# Replacements in a minibinder for a Parabacteroides sensory transduction regulator

Target sequence: MCYIMKTIQLTINEALQNAGFRFVHDQESEVFYFTMQEGNVEYTMMLGYDEEQSLIRCFSRIPVNVPEHKVIDILTAINIFNSKELFGTMFLNEERNTLFVRTYANVDDGAINEAVIWGLIQPCMQMMKNYYVPIMKIIYSEMIISN

Starting binder: MSDEEKAAKLLAEIIKALLNGEELSEEQKEGIYYLAQKAGDEALEEVKKIFSIEEIEEAYEGVDDALASGNIDGDQYPILKAVLFRLLNKFKED

Predicted complex (target, then binder):
């Protein structure tokens, strides 16, 4: 007799539905997209899954590309930010100088539930909330200073 | 054409396409990355003059449909959501 095992995909779907989020599930890229709002800032959230490797990752993206002349400053800053974090990593994707926060979990023994999903989302959001303004200040230093 | 005029024109074209459920051109898709750099407050105020808040709300929700149908990709989605959210906030500042 086979157990009916809940997939990572189904667990994410149920967690987001139960929390009342509107989301887009892209089955080909294996990503769920949704947004979370904090004050006047909206954070795009992405939950990527890999059923074969039993892996879940949560991403959020800083919604501006880092200008080329700011890349070294941003890399220096995120190295400092990352040194303070236990559960997530901020990184720059070189293709378009796109900045992300990522958290992840391995679920090898089938211990997937909503708590695991929120355990990825919450630290990812907390890093975004902590570092969004400092990052924007570096990117737009002259504009921010003259305010 | 200034960066702000160019960004405003491009954003307006993208909003119209979203409202009509139309596929974005390749130039409009690439232009999303231009918006990430150049869509400042002046461009958003210009676009605010063209559309109602209800149209912007519809376009904002339409970004989800565009992603689901493959008309934009996962790199473009966060940019459009953020820009349209900033535009919605411009209506609330009054």

All structures and binding outcomes here come from computation, not measurement.

## Q37F/F85Q

Q: Is Q37F/F85Q predicted to improve on the starting binder?

A: No, predicted binding falls sharply, and the mutant has no reliable placement. Originally, binder Gln37 (helix 2) hydrogen-bonds to the target's Asn65 backbone, while Phe85 (helix 5) rests against target Gln37, Asn40, Val41 and Glu42. Either replacement could be responsible.

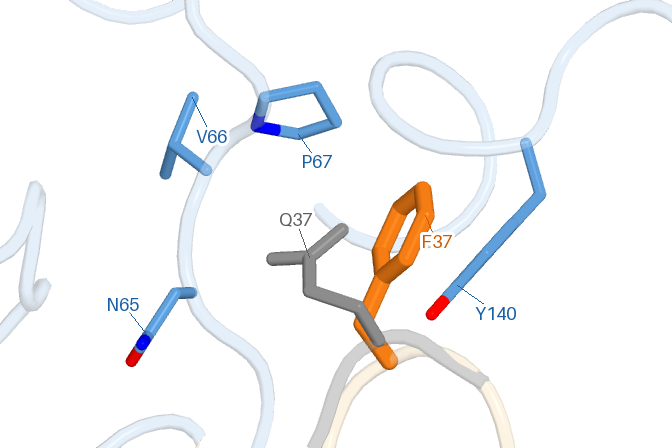
Q37F overlaid on the parent's pose near target Asn65 and Tyr140, with the old side chain gray, the new one orange and target residues blue. These views use one predicted model apiece and draw its polar contacts as dashes; a bond that most other predictions lack is treated as absent in the text.

## E30Q/A82V

Q: What does E30Q/A82V do to predicted affinity?

A: It reduces it greatly, leaving no trustworthy pose. Glutamine cannot keep the salt bridge from binder Glu30 (helix 2) to target Arg96, and valine adds bulk where Ala82 (helix 5) meets target Pro63. Their effects cannot be separated.

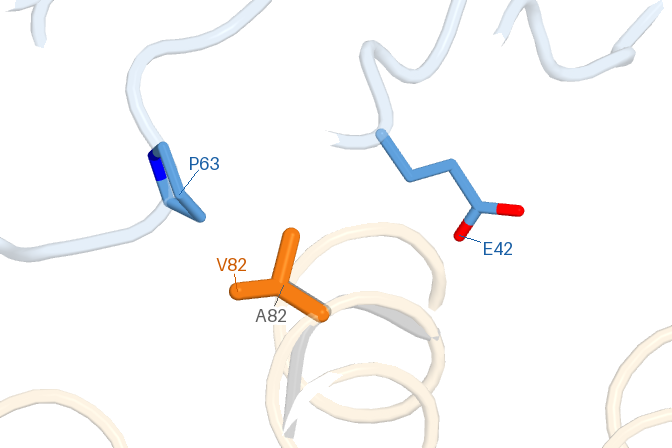
A82V overlaid on the parent's pose, beside target Glu42 and Pro63.

## A36E

Q: Following A36E, how does the binder compare with the parent sequence?

A: It is predicted to bind better and becomes the parent sequence. Binder Ala36 (helix 2) only grazes the target. The longer, charged glutamate forms a salt bridge with target Arg61, lies against Pro63 and Val64, and hydrogen-bonds to the Val64 backbone. Binder Lys81 also reaches target Thr35. These gains apparently outweigh binder Gln37's lost hydrogen bond.

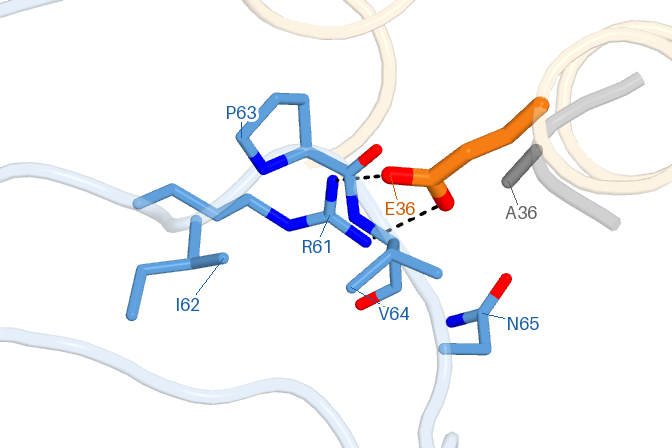
A36E beside target Arg61 through Asn65.

## E36N

Q: Does E36N improve modelled binding?

A: No, it declines. Binder Asn36 touches target Val64 and hydrogen-bonds to Asn65, but this shorter, neutral side chain loses the Arg61 salt bridge, the likely cause.

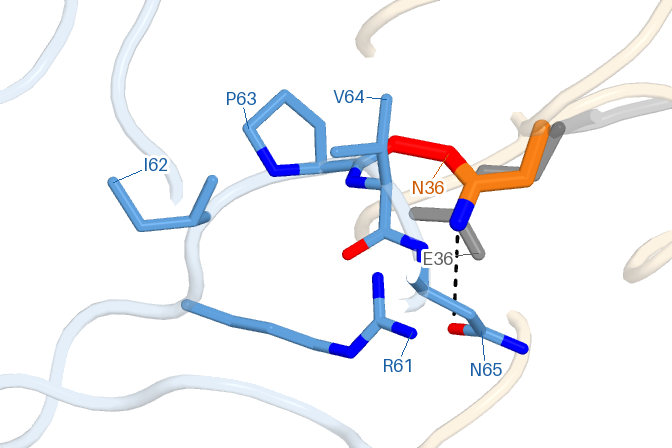
E36N beside target Arg61 through Asn65.

## F85I

Q: What does F85I do to expected affinity?

A: It lowers it steeply, and the binding position becomes uncertain. Branched isoleucine probably cannot cover target Gln37, Asn40, Val41 and Glu42 as the binder's flat Phe85 ring does.

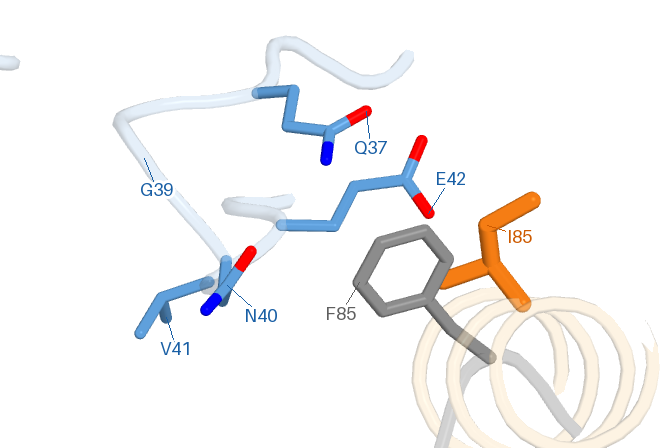
F85I near target Gln37 and Gly39 through Glu42.

## Y60R

Q: How does the Y60R mutant compare with the parent sequence?

A: It is predicted to bind better and is carried forward. Binder Tyr60 (helix 4) touches and hydrogen-bonds to target Glu42, on a strand. Arginine makes a salt bridge instead, plausibly a better match for that negative charge. Binder Glu36 gains a hydrogen bond to target Asn65, while binder Glu30 and Glu61 lose their salt bridges to target Arg96 and Arg22.

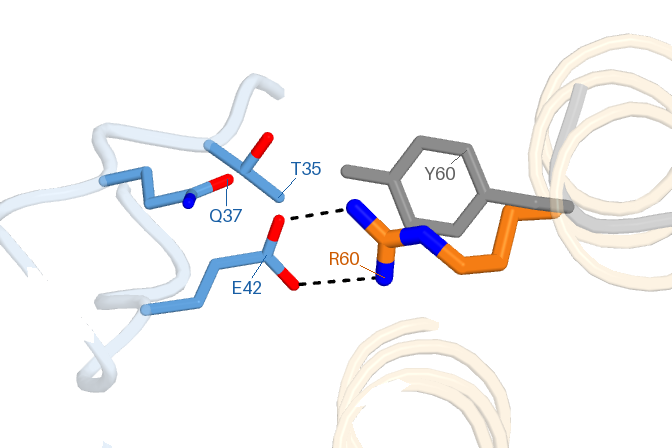
Y60R with target Thr35, Gln37 and Glu42.

## D64H

Q: Is predicted binding stronger with D64H?

A: No, it is much weaker. Binder Asp64 (helix 4) touches target Val24 and forms a salt bridge with Arg22, whereas histidine keeps only Val24. Binder Glu61 regains its Arg22 bridge, which seemingly cannot substitute for an acid at 64.

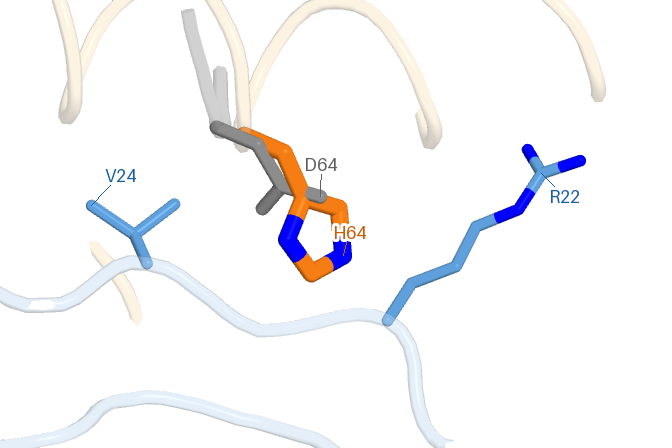
D64H with target Arg22 and Val24.

## F85Y

Q: What effect does F85Y have on computed affinity?

A: It leaves it about the same, so the parent sequence keeps Phe85. Tyrosine preserves the ring and its target partners, which likely explains the tolerance. An added hydrogen bond to the target's Gly39 backbone brings no clear net gain, and binder Glu36 stops packing against target Asn65.

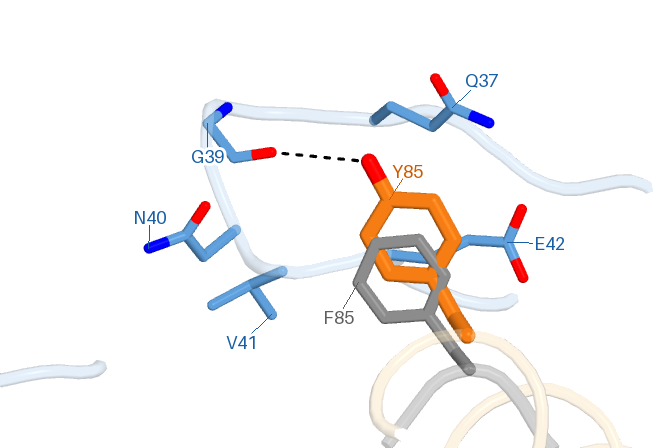
F85Y near target Gln37 and Gly39 through Glu42.

## Y77R

Q: After Y77R, how does the binder fare against the parent sequence?

A: It is predicted to bind far worse, with no dependable pose. Binder Tyr77 (helix 5) lies on the target's strand residues Tyr33 and Thr44. A flexible, charged arginine presumably suits this uncharged patch poorly.

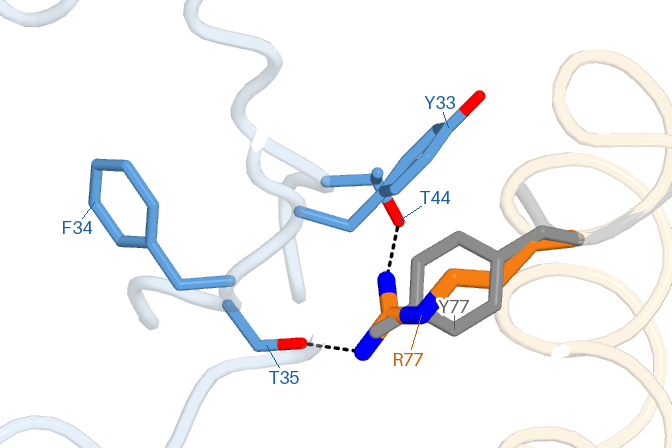
Y77R with target Tyr33, Phe34, Thr35 and Thr44.

## Y77L/A82S

Q: Does Y77L/A82S strengthen predicted binding?

A: No, it drops heavily, and the mutant cannot be placed with confidence. Leucine removes the binder's ring from target Tyr33 and Thr44, while serine puts a polar group where Ala82 meets target Pro63. Either or both may matter.

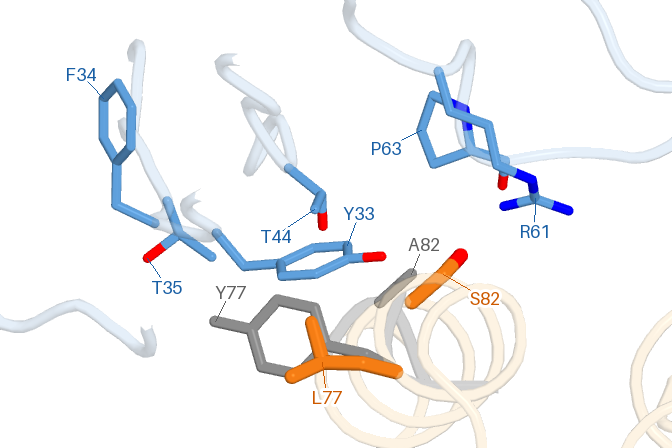
Y77L/A82S with target Tyr33 through Thr35, Thr44, Arg61 and Pro63.

## Y77H

Q: What does Y77H do to modelled affinity?

A: It reduces it sharply. Binder His77 only brushes target Tyr33 and loses Thr44. Aromaticity alone seems insufficient, since this ring is smaller and more polar than tyrosine's.

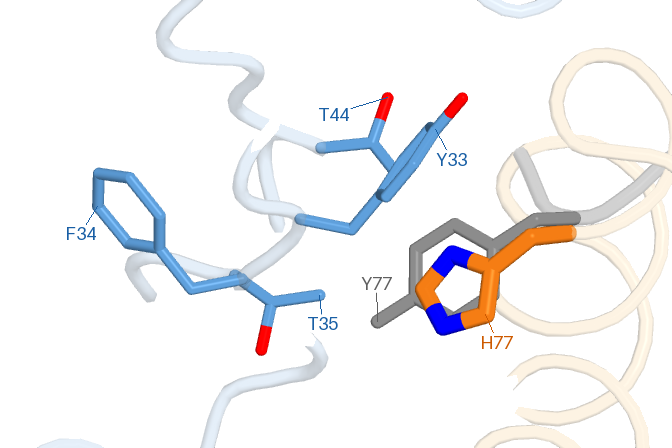
Y77H with target Tyr33, Phe34, Thr35 and Thr44.

## E36K/P78N

Q: How does E36K/P78N compare with the parent sequence?

A: Its predicted binding is far worse and its pose unresolved. Lysine reverses the binder charge that pairs with target Arg61. Asparagine replaces rigid Pro78 (helix 5), which sits against target Thr44 and Arg61. Both are plausible culprits.

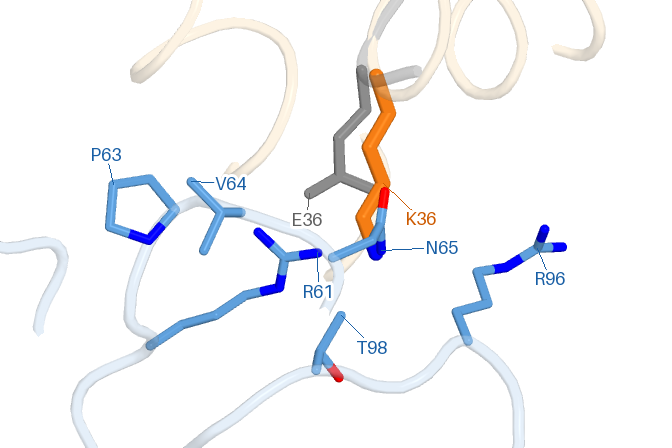
E36K overlaid on the parent's pose near target Arg61, Pro63, Val64 and Asn65.

## F85L

Q: Is F85L expected to improve binding?

A: No, a large decline is predicted. Of the ring's target partners, binder Leu85 keeps only Glu42. Binder Asn89 also loses its hydrogen bond to the target's Asn40 backbone, and binder Asp65 its salt bridge to target Arg22. Hydrophobicity without a ring appears inadequate.

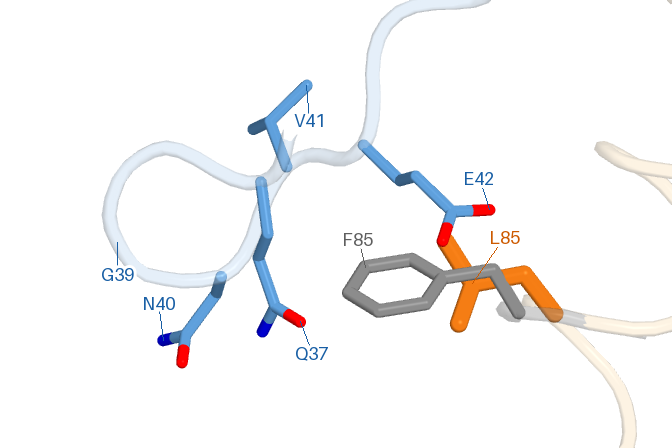
F85L near target Gln37 and Gly39 through Glu42.

## F85R

Q: How does F85R affect predicted affinity?

A: It lowers it greatly. Binder Arg85 hydrogen-bonds to target Gln37 and forms a salt bridge with Glu42, but leaves Asn40 and Val41. The bridge from binder Asp65 to target Arg22 also disappears. New polar bonds apparently cannot replace the ring's broad coverage.

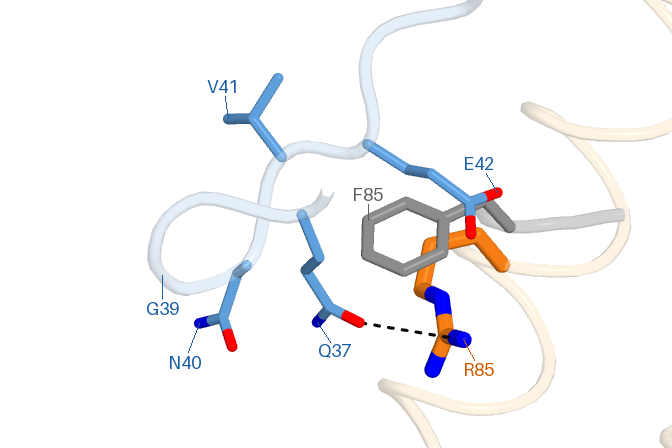
F85R near target Gln37 and Gly39 through Glu42.

## E36L

Q: Following E36L, how does the binder measure up to the parent sequence?

A: It is modelled to bind far worse. Binder Leu36 still touches target Asn65, but can neither hydrogen-bond to it nor pair with Arg61. Asparagine's milder decline suggests that polarity helps here, as well as charge.

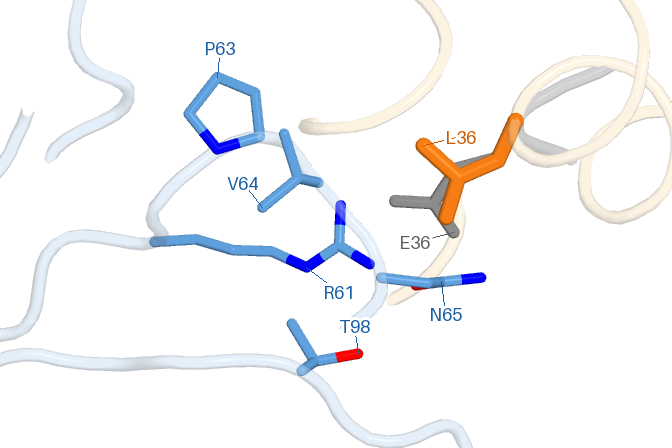
E36L near target Arg61, Pro63, Val64 and Asn65.

## L67F/G74F

Q: Does L67F/G74F improve computed binding?

A: No, it falls steeply, with no credible pose. Binder Leu67 (helix 4) fits against target Val24 and Tyr33, and the binder's loop residue Gly74 skims that same tyrosine. The new rings may crowd this spot, though neither is tested alone.

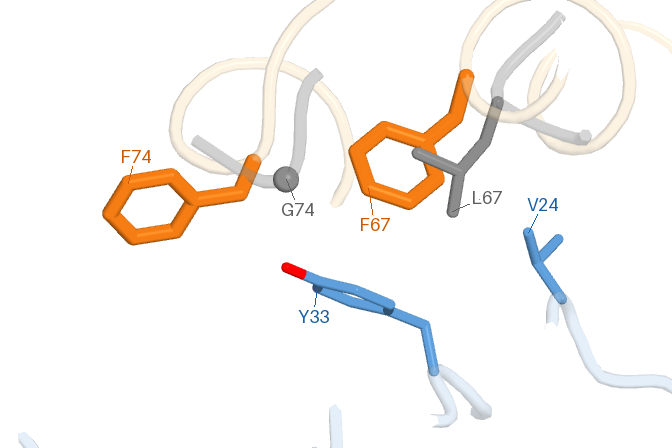
L67F/G74F with target Val24 and Tyr33.

## Y33M/E36L

Q: What does Y33M/E36L do to expected affinity?

A: It cuts it sharply. The binder's own Tyr33 (helix 2) leans on target Arg96, which methionine scarcely reaches. Binder Leu36 touches target Pro63 and Val64 but lacks glutamate's polar bonds. E36L alone already causes a large predicted loss, so methionine's share is unknown.

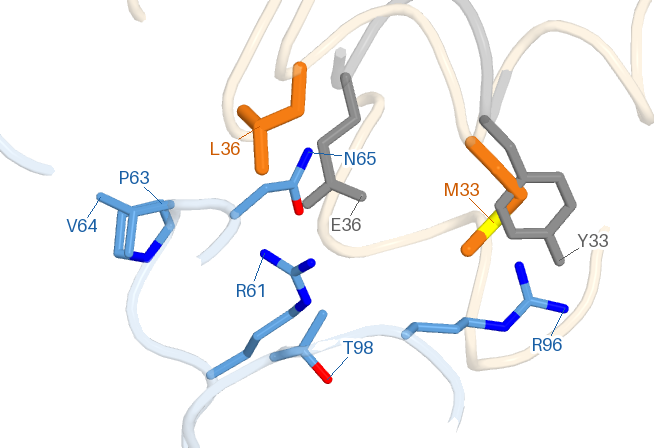
Y33M/E36L with target Arg61, Pro63 through Asn65, Arg96 and Thr98.

## Q37D/Y77W

Q: How does Q37D/Y77W compare with the parent sequence?

A: It is predicted to bind better, and both replacements are kept. Binder Trp77 retains target Tyr33 and Thr44 and spreads onto Phe34 and Thr35. Binder Asp37, like the glutamine it replaces, hardly touches target Asn65. Binder Glu30 regains its salt bridge to target Arg96, while Asp64 packs less against target Arg22. The larger ring is a plausible explanation, but no mutant isolates it.

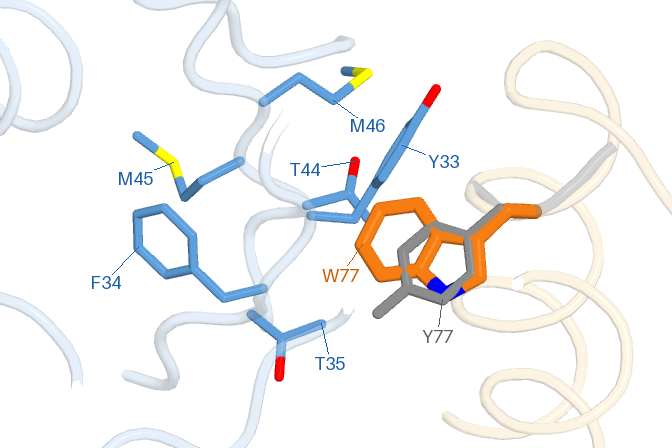
Y77W with target Tyr33 through Thr35 and Thr44 through Met46.

## What this target wants from a binder

The best design carries A36E/Q37D/Y60R/Y77W. It has a confidently modelled interface and is predicted to bind far better than the starting binder.

Final binder: MSDEEKAAKLLAEIIKALLNGEELSEEQKEGIYYLEDKAGDEALEEVKKIFSIEEIEEAREGVDDALASGNIDGDQWPILKAVLFRLLNKFKED

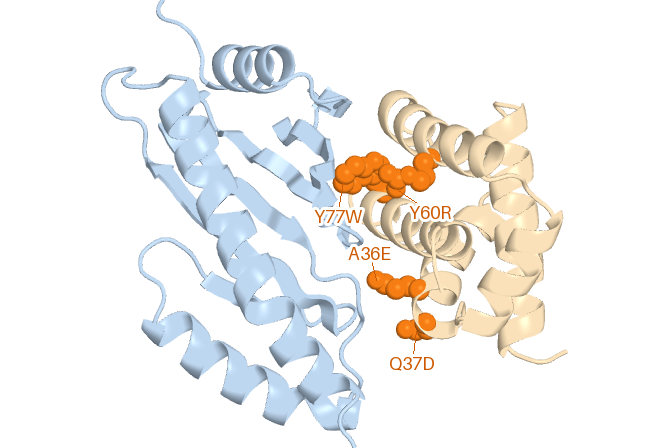
The final complex, with the target pale blue, the binder pale orange and side chains that differ from the start as orange spheres.

The predictions favor large aromatic rings on helix 5. Binder position 77 suits tyrosine or, alongside Asp37, tryptophan over target Tyr33 and Thr44. Position 85 suits phenylalanine or tyrosine over target Gln37 and Asn40 through Glu42.

They also favor complementary charges around those rings: binder Glu36 for target Arg61, binder Arg60 for target Glu42, and binder Asp64 for target Arg22. Binder Glu30, Tyr33, Leu67, Pro78 and Ala82 change only in poorly scoring pairs, so keeping them is prudent rather than demonstrated.

The predictions argue against arginine or histidine at binder position 77, isoleucine, leucine or arginine at 85, and giving up the acid at 36 or 64.